Biochemist: The target is an RNA 2',3'-cyclic phosphodiesterase from Sulfuriflexus: MPRPEQPKQQQPKQLNRQRLFFALWPDDAVRGACAGIIKQARNNHDGKAVQLNNLHITLAFLGYVSEAQRECVEAAADAISMAPFDLRFDHVGWFKRPKVLWLGAHETPEALLQLVADLNRGVRGCDIELDERPFATHLTLMRKVREFNEMETEPIDWRVDRFCLVQSLTHREGVEYQVVKSWQ

The starting binder is a nanobody: QVQLVESGGSLVQPGGSLRLSCAASGRTFSIQLMGWFRQAPGKEREFVAAIGRKTGSPNYADSAKGRFTLSRDNTKNTVYLQMNSLKPDDTAVYYCAALEVDRYDPDPDDKLYWGQGTQVTVSS

The two are predicted to dock like this:
């Protein structure tokens, strides 16, 4: 019996499903401010910096969803009336287990918490399992960070007035994120 | 750490039916999807059907729609592929697959596990 061919770590377009997540995607001004913090972080930490075009805050990770599930979550998102809010990034943190360095906010706006709750309810209504851990506002700056060195940052203010559905695409050279749909 | 055991492959006549089973064992907690692929001699492995480990309806490749039904027994970590109206073109080794997805971060760190395969032959 021939052995099955071993699949690559990067997942091709198998399963007829898309790897999707909901996110807040920064504009050029916020992205530019983050670039300064990333330069500072690279001087003080090992690991790999996230590409500037990949910076985001994840609201809900859906995993691999079928076309029917995607239609369902898009319809759920269509029904959400998001209130705009001001988000202030004011510190750098580190999650030891995933080894990620992130930019965070000490105060999470009530409108952001409401958006996450509404998205979670909508996604669960589409027969999609979600991570049970509480939402934590964070924007990943670097990965594979083995030790955390504390650093000071200038605050970054972001006026958030939209969220988006993003597809994660795996290539040999790395991950590509494509915004599939936005809501304002 | 996840092992998949297929069964049910056989020789059947055109128009016949066959039911495949795949049981998962080991650390199955992080498995999001289970499903089936197939590979005919000299061809690339192709998707047949997938279903969520705990919830959700199955999805199918166009070649399987209307003829194949994928179902799940949550208590046994087992999926079943009911194949009806079989055609000679369905002849292949059928592989069970399980997809592990890290739900913490959208970065791709997914793992795809394969069974050893079970032969389905559709011939007079």
């Amino acid at each position: 019996m021939p052995r099955p061919e071993q699949p690559k770590q990067q997942q091709p377009k198998q399963l007829n499903r898309q790897r999707l997540f909901f996110a807040l995607w920064p504009d050029d001004a916020v992205r530019g401010a983050c670039a300064g913090i990333i330069k500072q972080a690279r001087n003080n930490h090992d690991g790999k910096a996230v590409q500037l075009n990949n910076l985001h805050i994840t609201l809900a990770f859906l995993g691999y969803v079928s076309e029917a599930q995607r239609e369902c979550v898009e319809a759920a998102a269509d029904a959400i009336s998001m209130a705009p809010f001001d988000l202030r990034f004011d510190h750098v943190g580190w999650f030891k287990r995933p080894k990620v360095l992130w930019l965070g906010a000490h105060e999470t706006p009530e409108a952001l918490l409401q958006l996450v709750a509404d998205l979670n309810r909508g996604v669960r209504g589409c027969d999609i399992e979600l991570d049970e851990r509480p939402f934590a506002t964070h924007l990943t700056l670097m990965r594979k960070v083995r030790e955390f060195n504390e650093m000071e940052t200038e605050p970054i203010d972001w006026r958030v007035d939209r969220f988006c559905l993003v597809q994660s695409l795996t290539h040999r050279e790395g991950v590509e994120y494509q915004v599939v749909k936005s809501w304002q | 750490q996840v092992q998949l055991v297929e069964s049910g492959g056989s020789l059947v006549q055109p128009g016949g039916s066959l039911r495949l089973s795949c049981a998962a064992s080991g650390r199955t907690f992080s498995i999001q999807l289970m499903g089936w692929f197939r590979q005919a001699p000299g061809k690339e492995r192709e998707f047949v059907a997938a279903i969520g480990r705990k919830t959700g309806s199955p999805n199918y490749a166009d070649s399987a729609k209307g003829r194949f039904t994928l179902s799940r027994d949550n208590t046994k970590n087992t999926v079943y592929l009911q194949m009806n109206s079989l055609k000679p073109d369905d002849t292949a080794v059928y592989y069970c697959a399980a997809l592990e997805v890290d739900r913490y971060d959208p970065d791709p760190d997914d793992k795809l596990y394969w069974g050893q395969g079970t032969q389905v032959t559709v011939s007079s």

Where do they meet?

Structural biologist: With each chain numbered sequentially, the binder's CDR3 lies across the target's Phe61, Tyr64, Arg19 and Arg143. CDR1 meets the strand around target Gly63, CDR2 reaches target Arg17, Asp127 and Glu129, and the framework covers target Leu15. Every structure and binding outcome here is computed rather than measured.

Biochemist: The first step changes binder glutamine 32, which hydrogen-bonds to the backbone of target Leu62 and Tyr64, to aspartate. What happens?

Structural biologist: It scores level with the start, which remains the running best. Aspartate loses those bonds, but binder Arg103 picks up target backbone at Phe61 and Leu62, perhaps compensating.

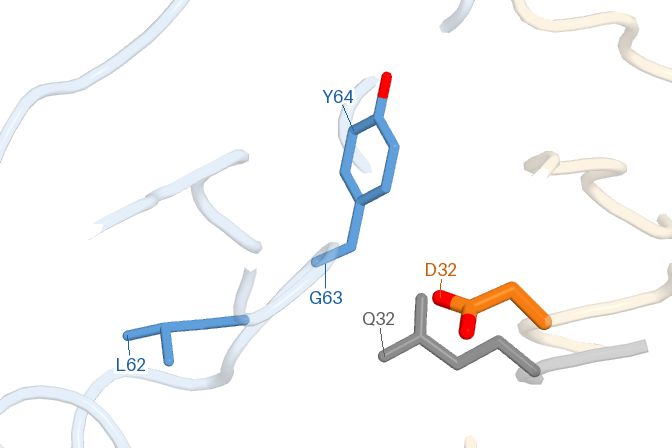
Glutamine 32 to aspartate near target Leu62, Gly63 and Tyr64, with the old side chain gray, the new orange and the target blue. Dashes in these pictures mark polar contacts in a single prediction; the text follows the consensus of the predictions, so the two can differ.

Biochemist: Next, alanine 50 to proline and asparagine 59 to glycine? The alanine grazes target Leu15 and Arg17; the asparagine hydrogen-bonds to both.

Structural biologist: The pair ranks far lower, and no reliable binding arrangement emerges. Proline may distort its strand and glycine removes a bonding side chain; either could be responsible.

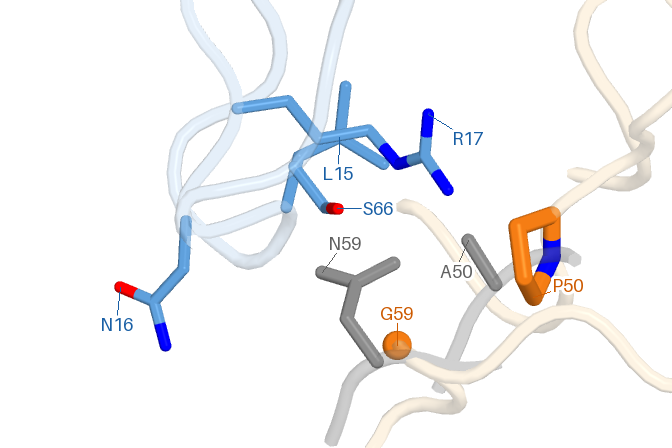
Alanine 50 to proline and asparagine 59 to glycine, near target Leu15 and Arg17.

Biochemist: What about threonine 55 to glycine with aspartate 110 to glutamate? The threonine rests against target Asp127; the aspartate salt-bridges target Arg19 and hydrogen-bonds to Tyr64.

Structural biologist: The modelled interaction gets much weaker. Glutamate keeps both polar links, but glycine loses steady contact and binder Lys54 loses its salt bridge to target Glu129. The loosened CDR2 or the longer acid might be to blame.

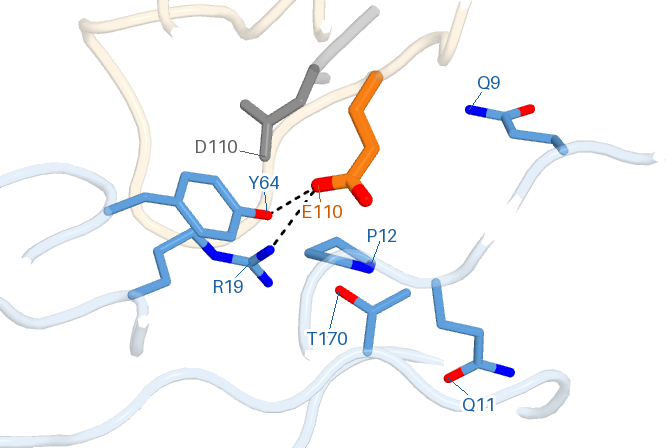
Aspartate 110 to glutamate, near target Pro12, Arg19 and Tyr64.

Biochemist: And asparagine 59 to aspartate, where it bonds to target Leu15 and Arg17, plus leucine 112, which skims target Gln11, to phenylalanine?

Structural biologist: That scores below the running best. Phenylalanine reaches target Pro12 and aspartate salt-bridges Arg17, but the bond to Leu15's backbone goes. Aspartate lacks the amide's hydrogen donor, which may matter, though the changes aren't separated.

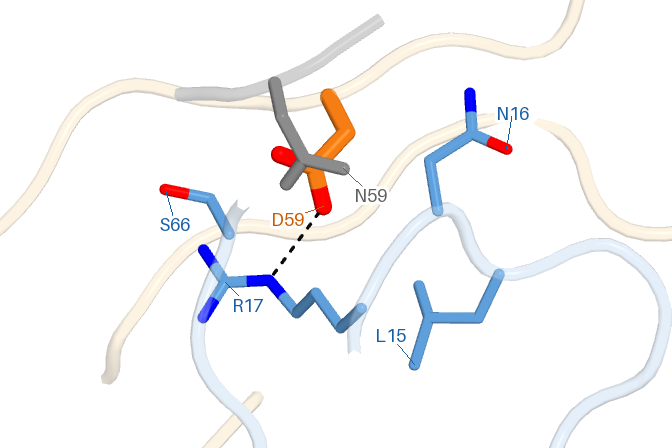
Asparagine 59 to aspartate, near target Leu15, Asn16 and Arg17.

Biochemist: Suppose aspartate 110, the partner of target Arg19 and Tyr64, goes to glutamine alone.

Structural biologist: That is predicted to diminish binding sharply. Glutamine only brushes Arg19 and loses Tyr64, while binder Asp107 leaves target Arg143. Negative charge seems important here, although glutamine's extra length could also hurt.

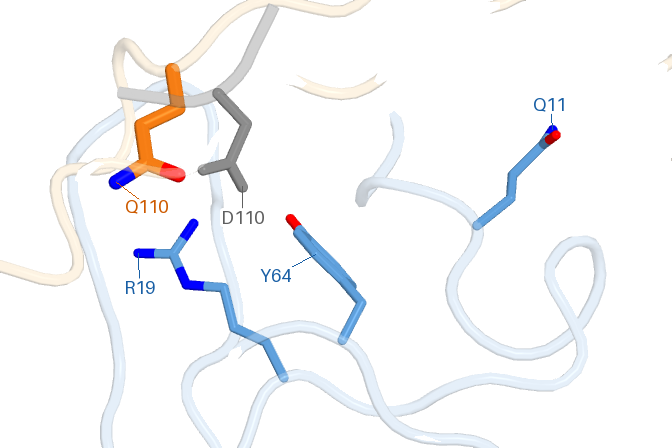
Aspartate 110 to glutamine, near target Arg19 and Tyr64.

Biochemist: How about leucine 99 to isoleucine and proline 106 to phenylalanine? The leucine touches target Tyr64; the proline lies against target Phe21 and Phe61, its backbone bonding to Arg19.

Structural biologist: The modelled interaction gets stronger, and both changes enter the running best. Isoleucine contacts target Pro12 and Leu15 as well as Tyr64, while Phe106's backbone bonds to target Tyr177. Fuller nonpolar contact plausibly helps, but this step cannot divide the credit.

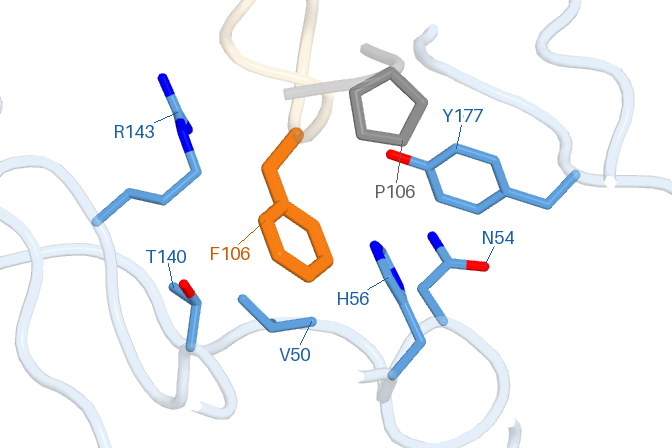
Proline 106 to phenylalanine near target His56, Arg143 and Tyr177, with the old binder overlaid on the new pose.

Biochemist: Then aspartate 105 to phenylalanine and proline 108 to serine? The aspartate now hydrogen-bonds to target His56 and Thr58; the proline contacts target Lys8, Arg19, Thr170 and Val175.

Structural biologist: The ranking is essentially unchanged, so neither is kept. Phenylalanine settles against target Phe95 and Pro98, and serine hardly reaches Arg19. New nonpolar contact may offset what is lost.

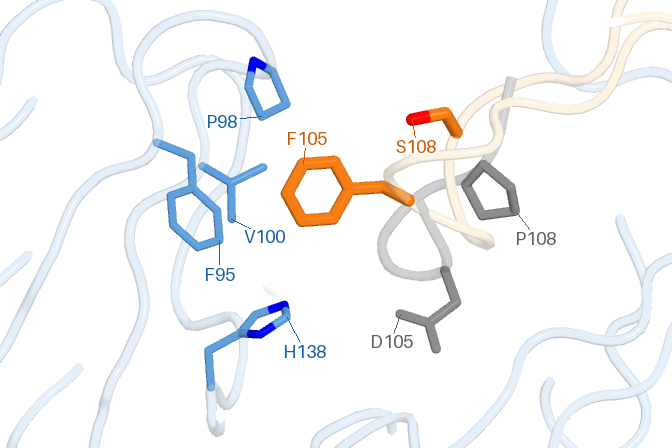
Aspartate 105 to phenylalanine and proline 108 to serine, with target Phe95 and Pro98 and the old binder overlaid on the new pose.

Biochemist: Isoleucine 99 sits among target Pro12, Leu15 and Tyr64, and aspartate 109 grazes target Lys8. What of isoleucine 99 to arginine with aspartate 109 to tyrosine?

Structural biologist: They score far below the running best. Tyrosine gains target Thr170, Gly174 and Val175, but arginine retains only Tyr64. A long, charged side chain probably suits that nonpolar patch poorly, though tyrosine could contribute.

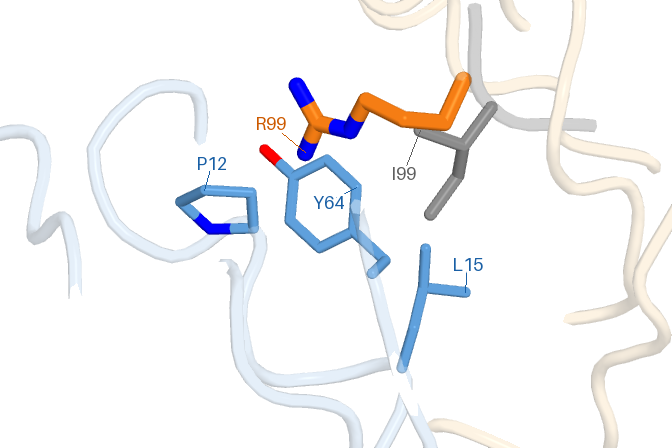
Isoleucine 99 to arginine, near target Pro12, Leu15 and Tyr64.

Biochemist: And proline 108 to glycine alone, at that contact with target Lys8, Arg19, Thr170 and Val175?

Structural biologist: It ranks higher and becomes the running best. Glycine itself touches little, but the backbones of binder Arg103 and Phe106 gain bonds to target Arg133 and Arg19, respectively. Flexibility may let the loop settle; serine, paired with another change, brought no such improvement.

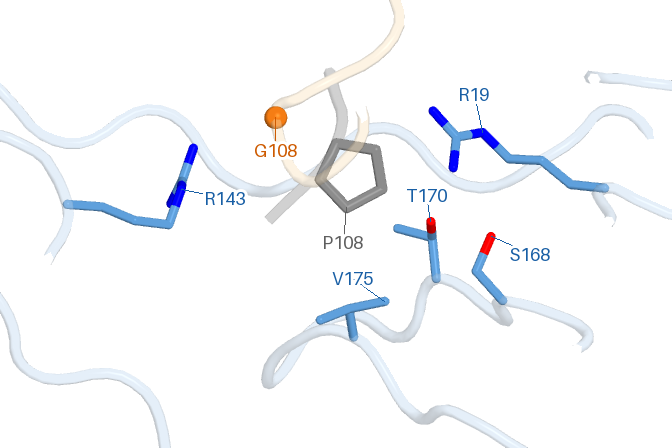
Proline 108 to glycine, near target Arg19, Arg143, Thr170 and Val175.

Biochemist: Glycine 56 brushes target Gln69 and Asp127. What does glycine 56 to arginine do?

Structural biologist: Predicted binding holds steady, and glycine stays. Arginine bonds to Asp127 through its backbone, without a salt bridge, while binder Gln32 loses target Leu62 through Tyr64. These may cancel.

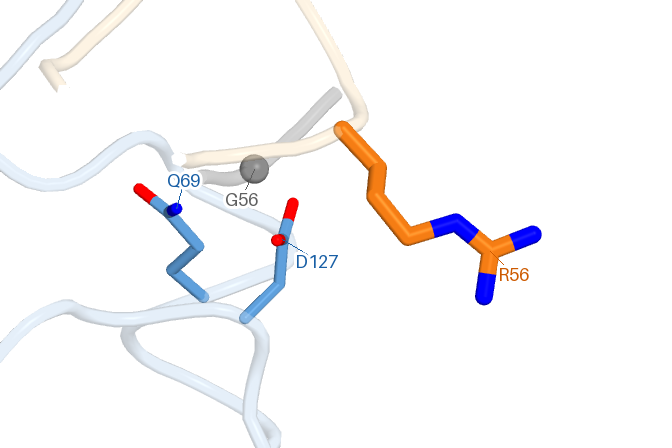
Glycine 56 to arginine, near target Gln69 and Asp127.

Biochemist: Take glutamine 32 to leucine and threonine 55 to serine. Both old residues hydrogen-bond to target backbone, the glutamine at Leu62 and Tyr64, the threonine at Asp127.

Structural biologist: The modelled interaction gets weaker. Those bonds vanish, as does binder Lys54's salt bridge to target Glu129. Since aspartate was tolerated at 32, losing the hold at 55 may matter more, but that isn't isolated.

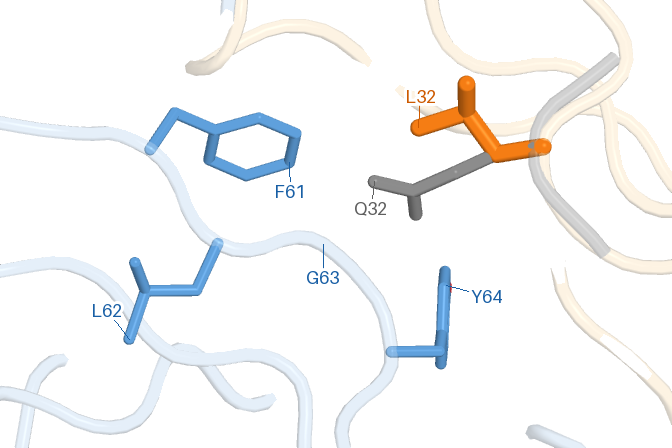
Glutamine 32 to leucine, near target Phe61, Leu62, Gly63 and Tyr64.

Biochemist: What if isoleucine 99, now against target Pro12 and Tyr64, returns to leucine?

Structural biologist: The reversal ranks lower. Leucine keeps Tyr64 but misses Pro12, as arginine did. This isolates a benefit of isoleucine, whose branching near the backbone likely fits the patch better.

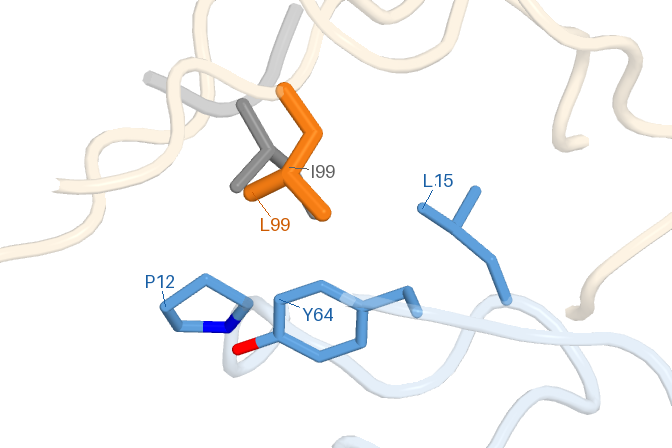
Isoleucine 99 to leucine, near target Pro12, Leu15 and Tyr64.

Biochemist: And threonine 55 to aspartate, where it bonds to target Asp127's backbone?

Structural biologist: It scores about the same, so threonine remains. Aspartate touches target Ile128 and bonds to Glu129's backbone, but sits near Glu129's negative charge. Repulsion may offset the new contacts.

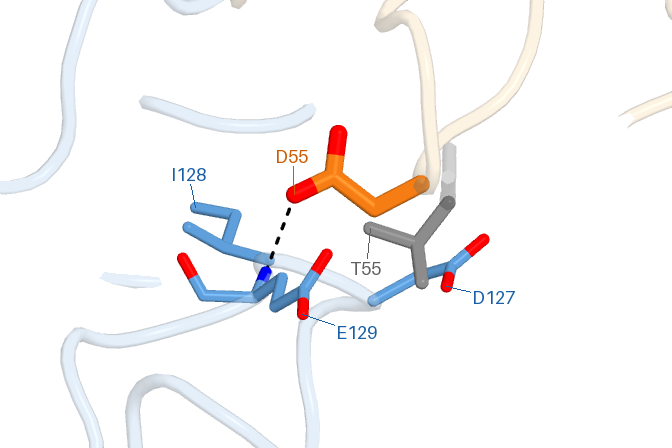
Threonine 55 to aspartate, near target Asp127, Ile128 and Glu129.

Biochemist: Valine 101 nestles against target Phe61 and Tyr64. How does valine 101 to asparagine fare?

Structural biologist: It is predicted to diminish binding greatly. Asparagine keeps Phe61 but loses Tyr64. Placing an amide against aromatic rings probably costs hydration without a compensating hydrogen bond.

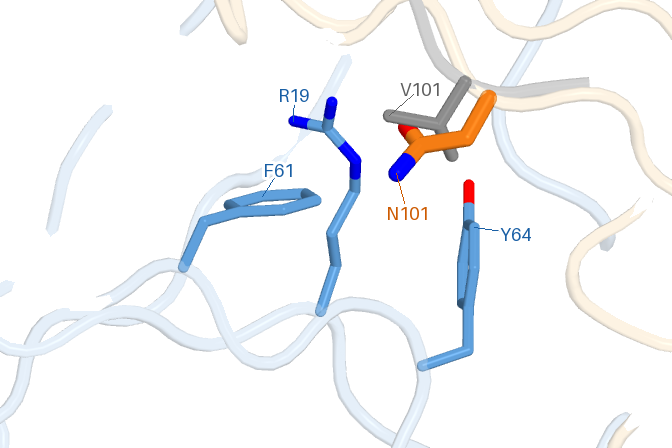
Valine 101 to asparagine, near target Arg19, Phe61 and Tyr64.

Biochemist: What about lysine 54 to histidine and aspartate 109 to glutamine? The lysine salt-bridges target Glu129; the aspartate has no consistent partner.

Structural biologist: Together they rank alongside the running best and aren't retained. Histidine hydrogen-bonds to Glu129, and glutamine skims target Gln9 and Thr170. A hydrogen bond apparently can substitute for that salt bridge.

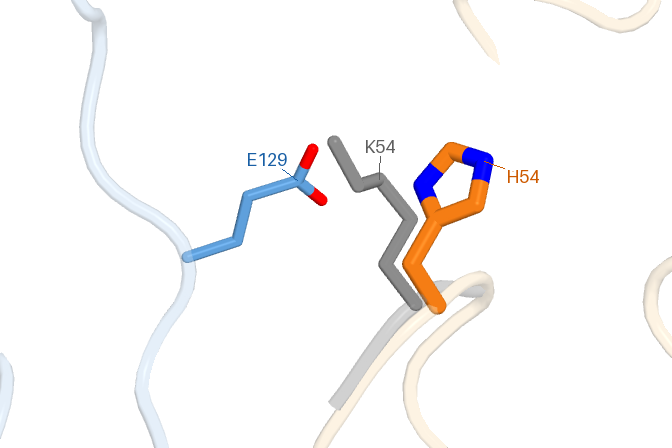
Lysine 54 to histidine, beside target Glu129.

Biochemist: And glycine 52 to arginine with arginine 103 to leucine? The glycine grazes target Arg17; the arginine's backbone bonds to target Arg133.

Structural biologist: The pair is predicted to boost binding, and both are kept. Arg52 salt-bridges target Glu129 and hydrogen-bonds to the backbone of target Leu62 and Tyr64, while Leu103 preserves the Arg133 bond. Arg52's reach across both regions is the likelier explanation, though neither change appears alone.

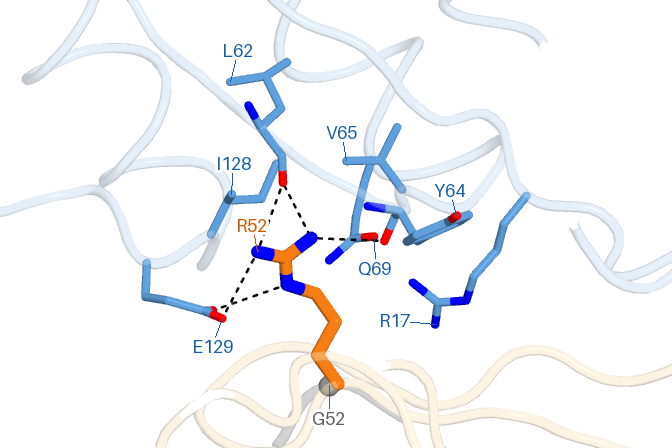
Glycine 52 to arginine, near target Leu62, Tyr64 and Glu129.

Biochemist: Which design is best overall?

Structural biologist: That one, carrying Arg52, Ile99, Leu103, Phe106 and Gly108. It ranks far higher than the start, with a confidently predicted interface.

Its sequence is: QVQLVESGGSLVQPGGSLRLSCAASGRTFSIQLMGWFRQAPGKEREFVAAIRRKTGSPNYADSAKGRFTLSRDNTKNTVYLQMNSLKPDDTAVYYCAAIEVDLYDFDGDDKLYWGQGTQVTVSS

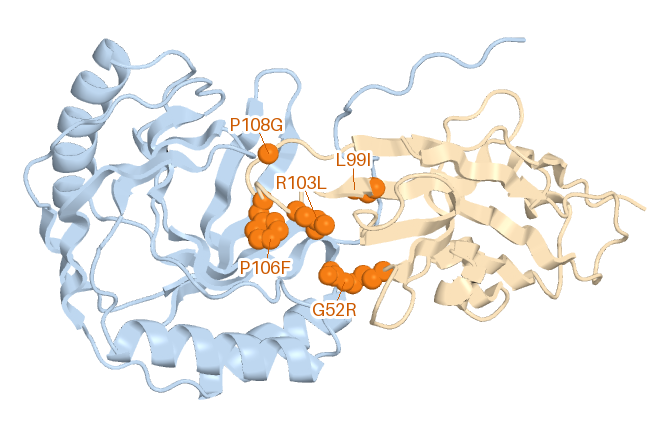
The final complex, with the target pale blue, the binder pale orange and side chains differing from the start as orange spheres.

Biochemist: So what does this target want from a binder?

Structural biologist: The predictions favor branched nonpolar residues, binder Ile99 and Val101, against the target's Pro12, Tyr64 and Phe61. They also favor binder Asp110 facing target Arg19 and Tyr64, and glycine at binder position 108.

Less certainly, because the evidence comes largely from paired changes, they favor binder Arg52 linking target Glu129 to the Leu62 and Tyr64 backbone, Phe106 beside target Phe61, Asn59 at target Leu15 and Arg17, and a side chain at 55 that reaches the backbone around target Asp127 and Glu129.

Avoid glutamine at binder position 110, asparagine at 101, and leucine or probably arginine at 99. An added salt bridge or extra contact does not by itself ensure stronger predicted binding.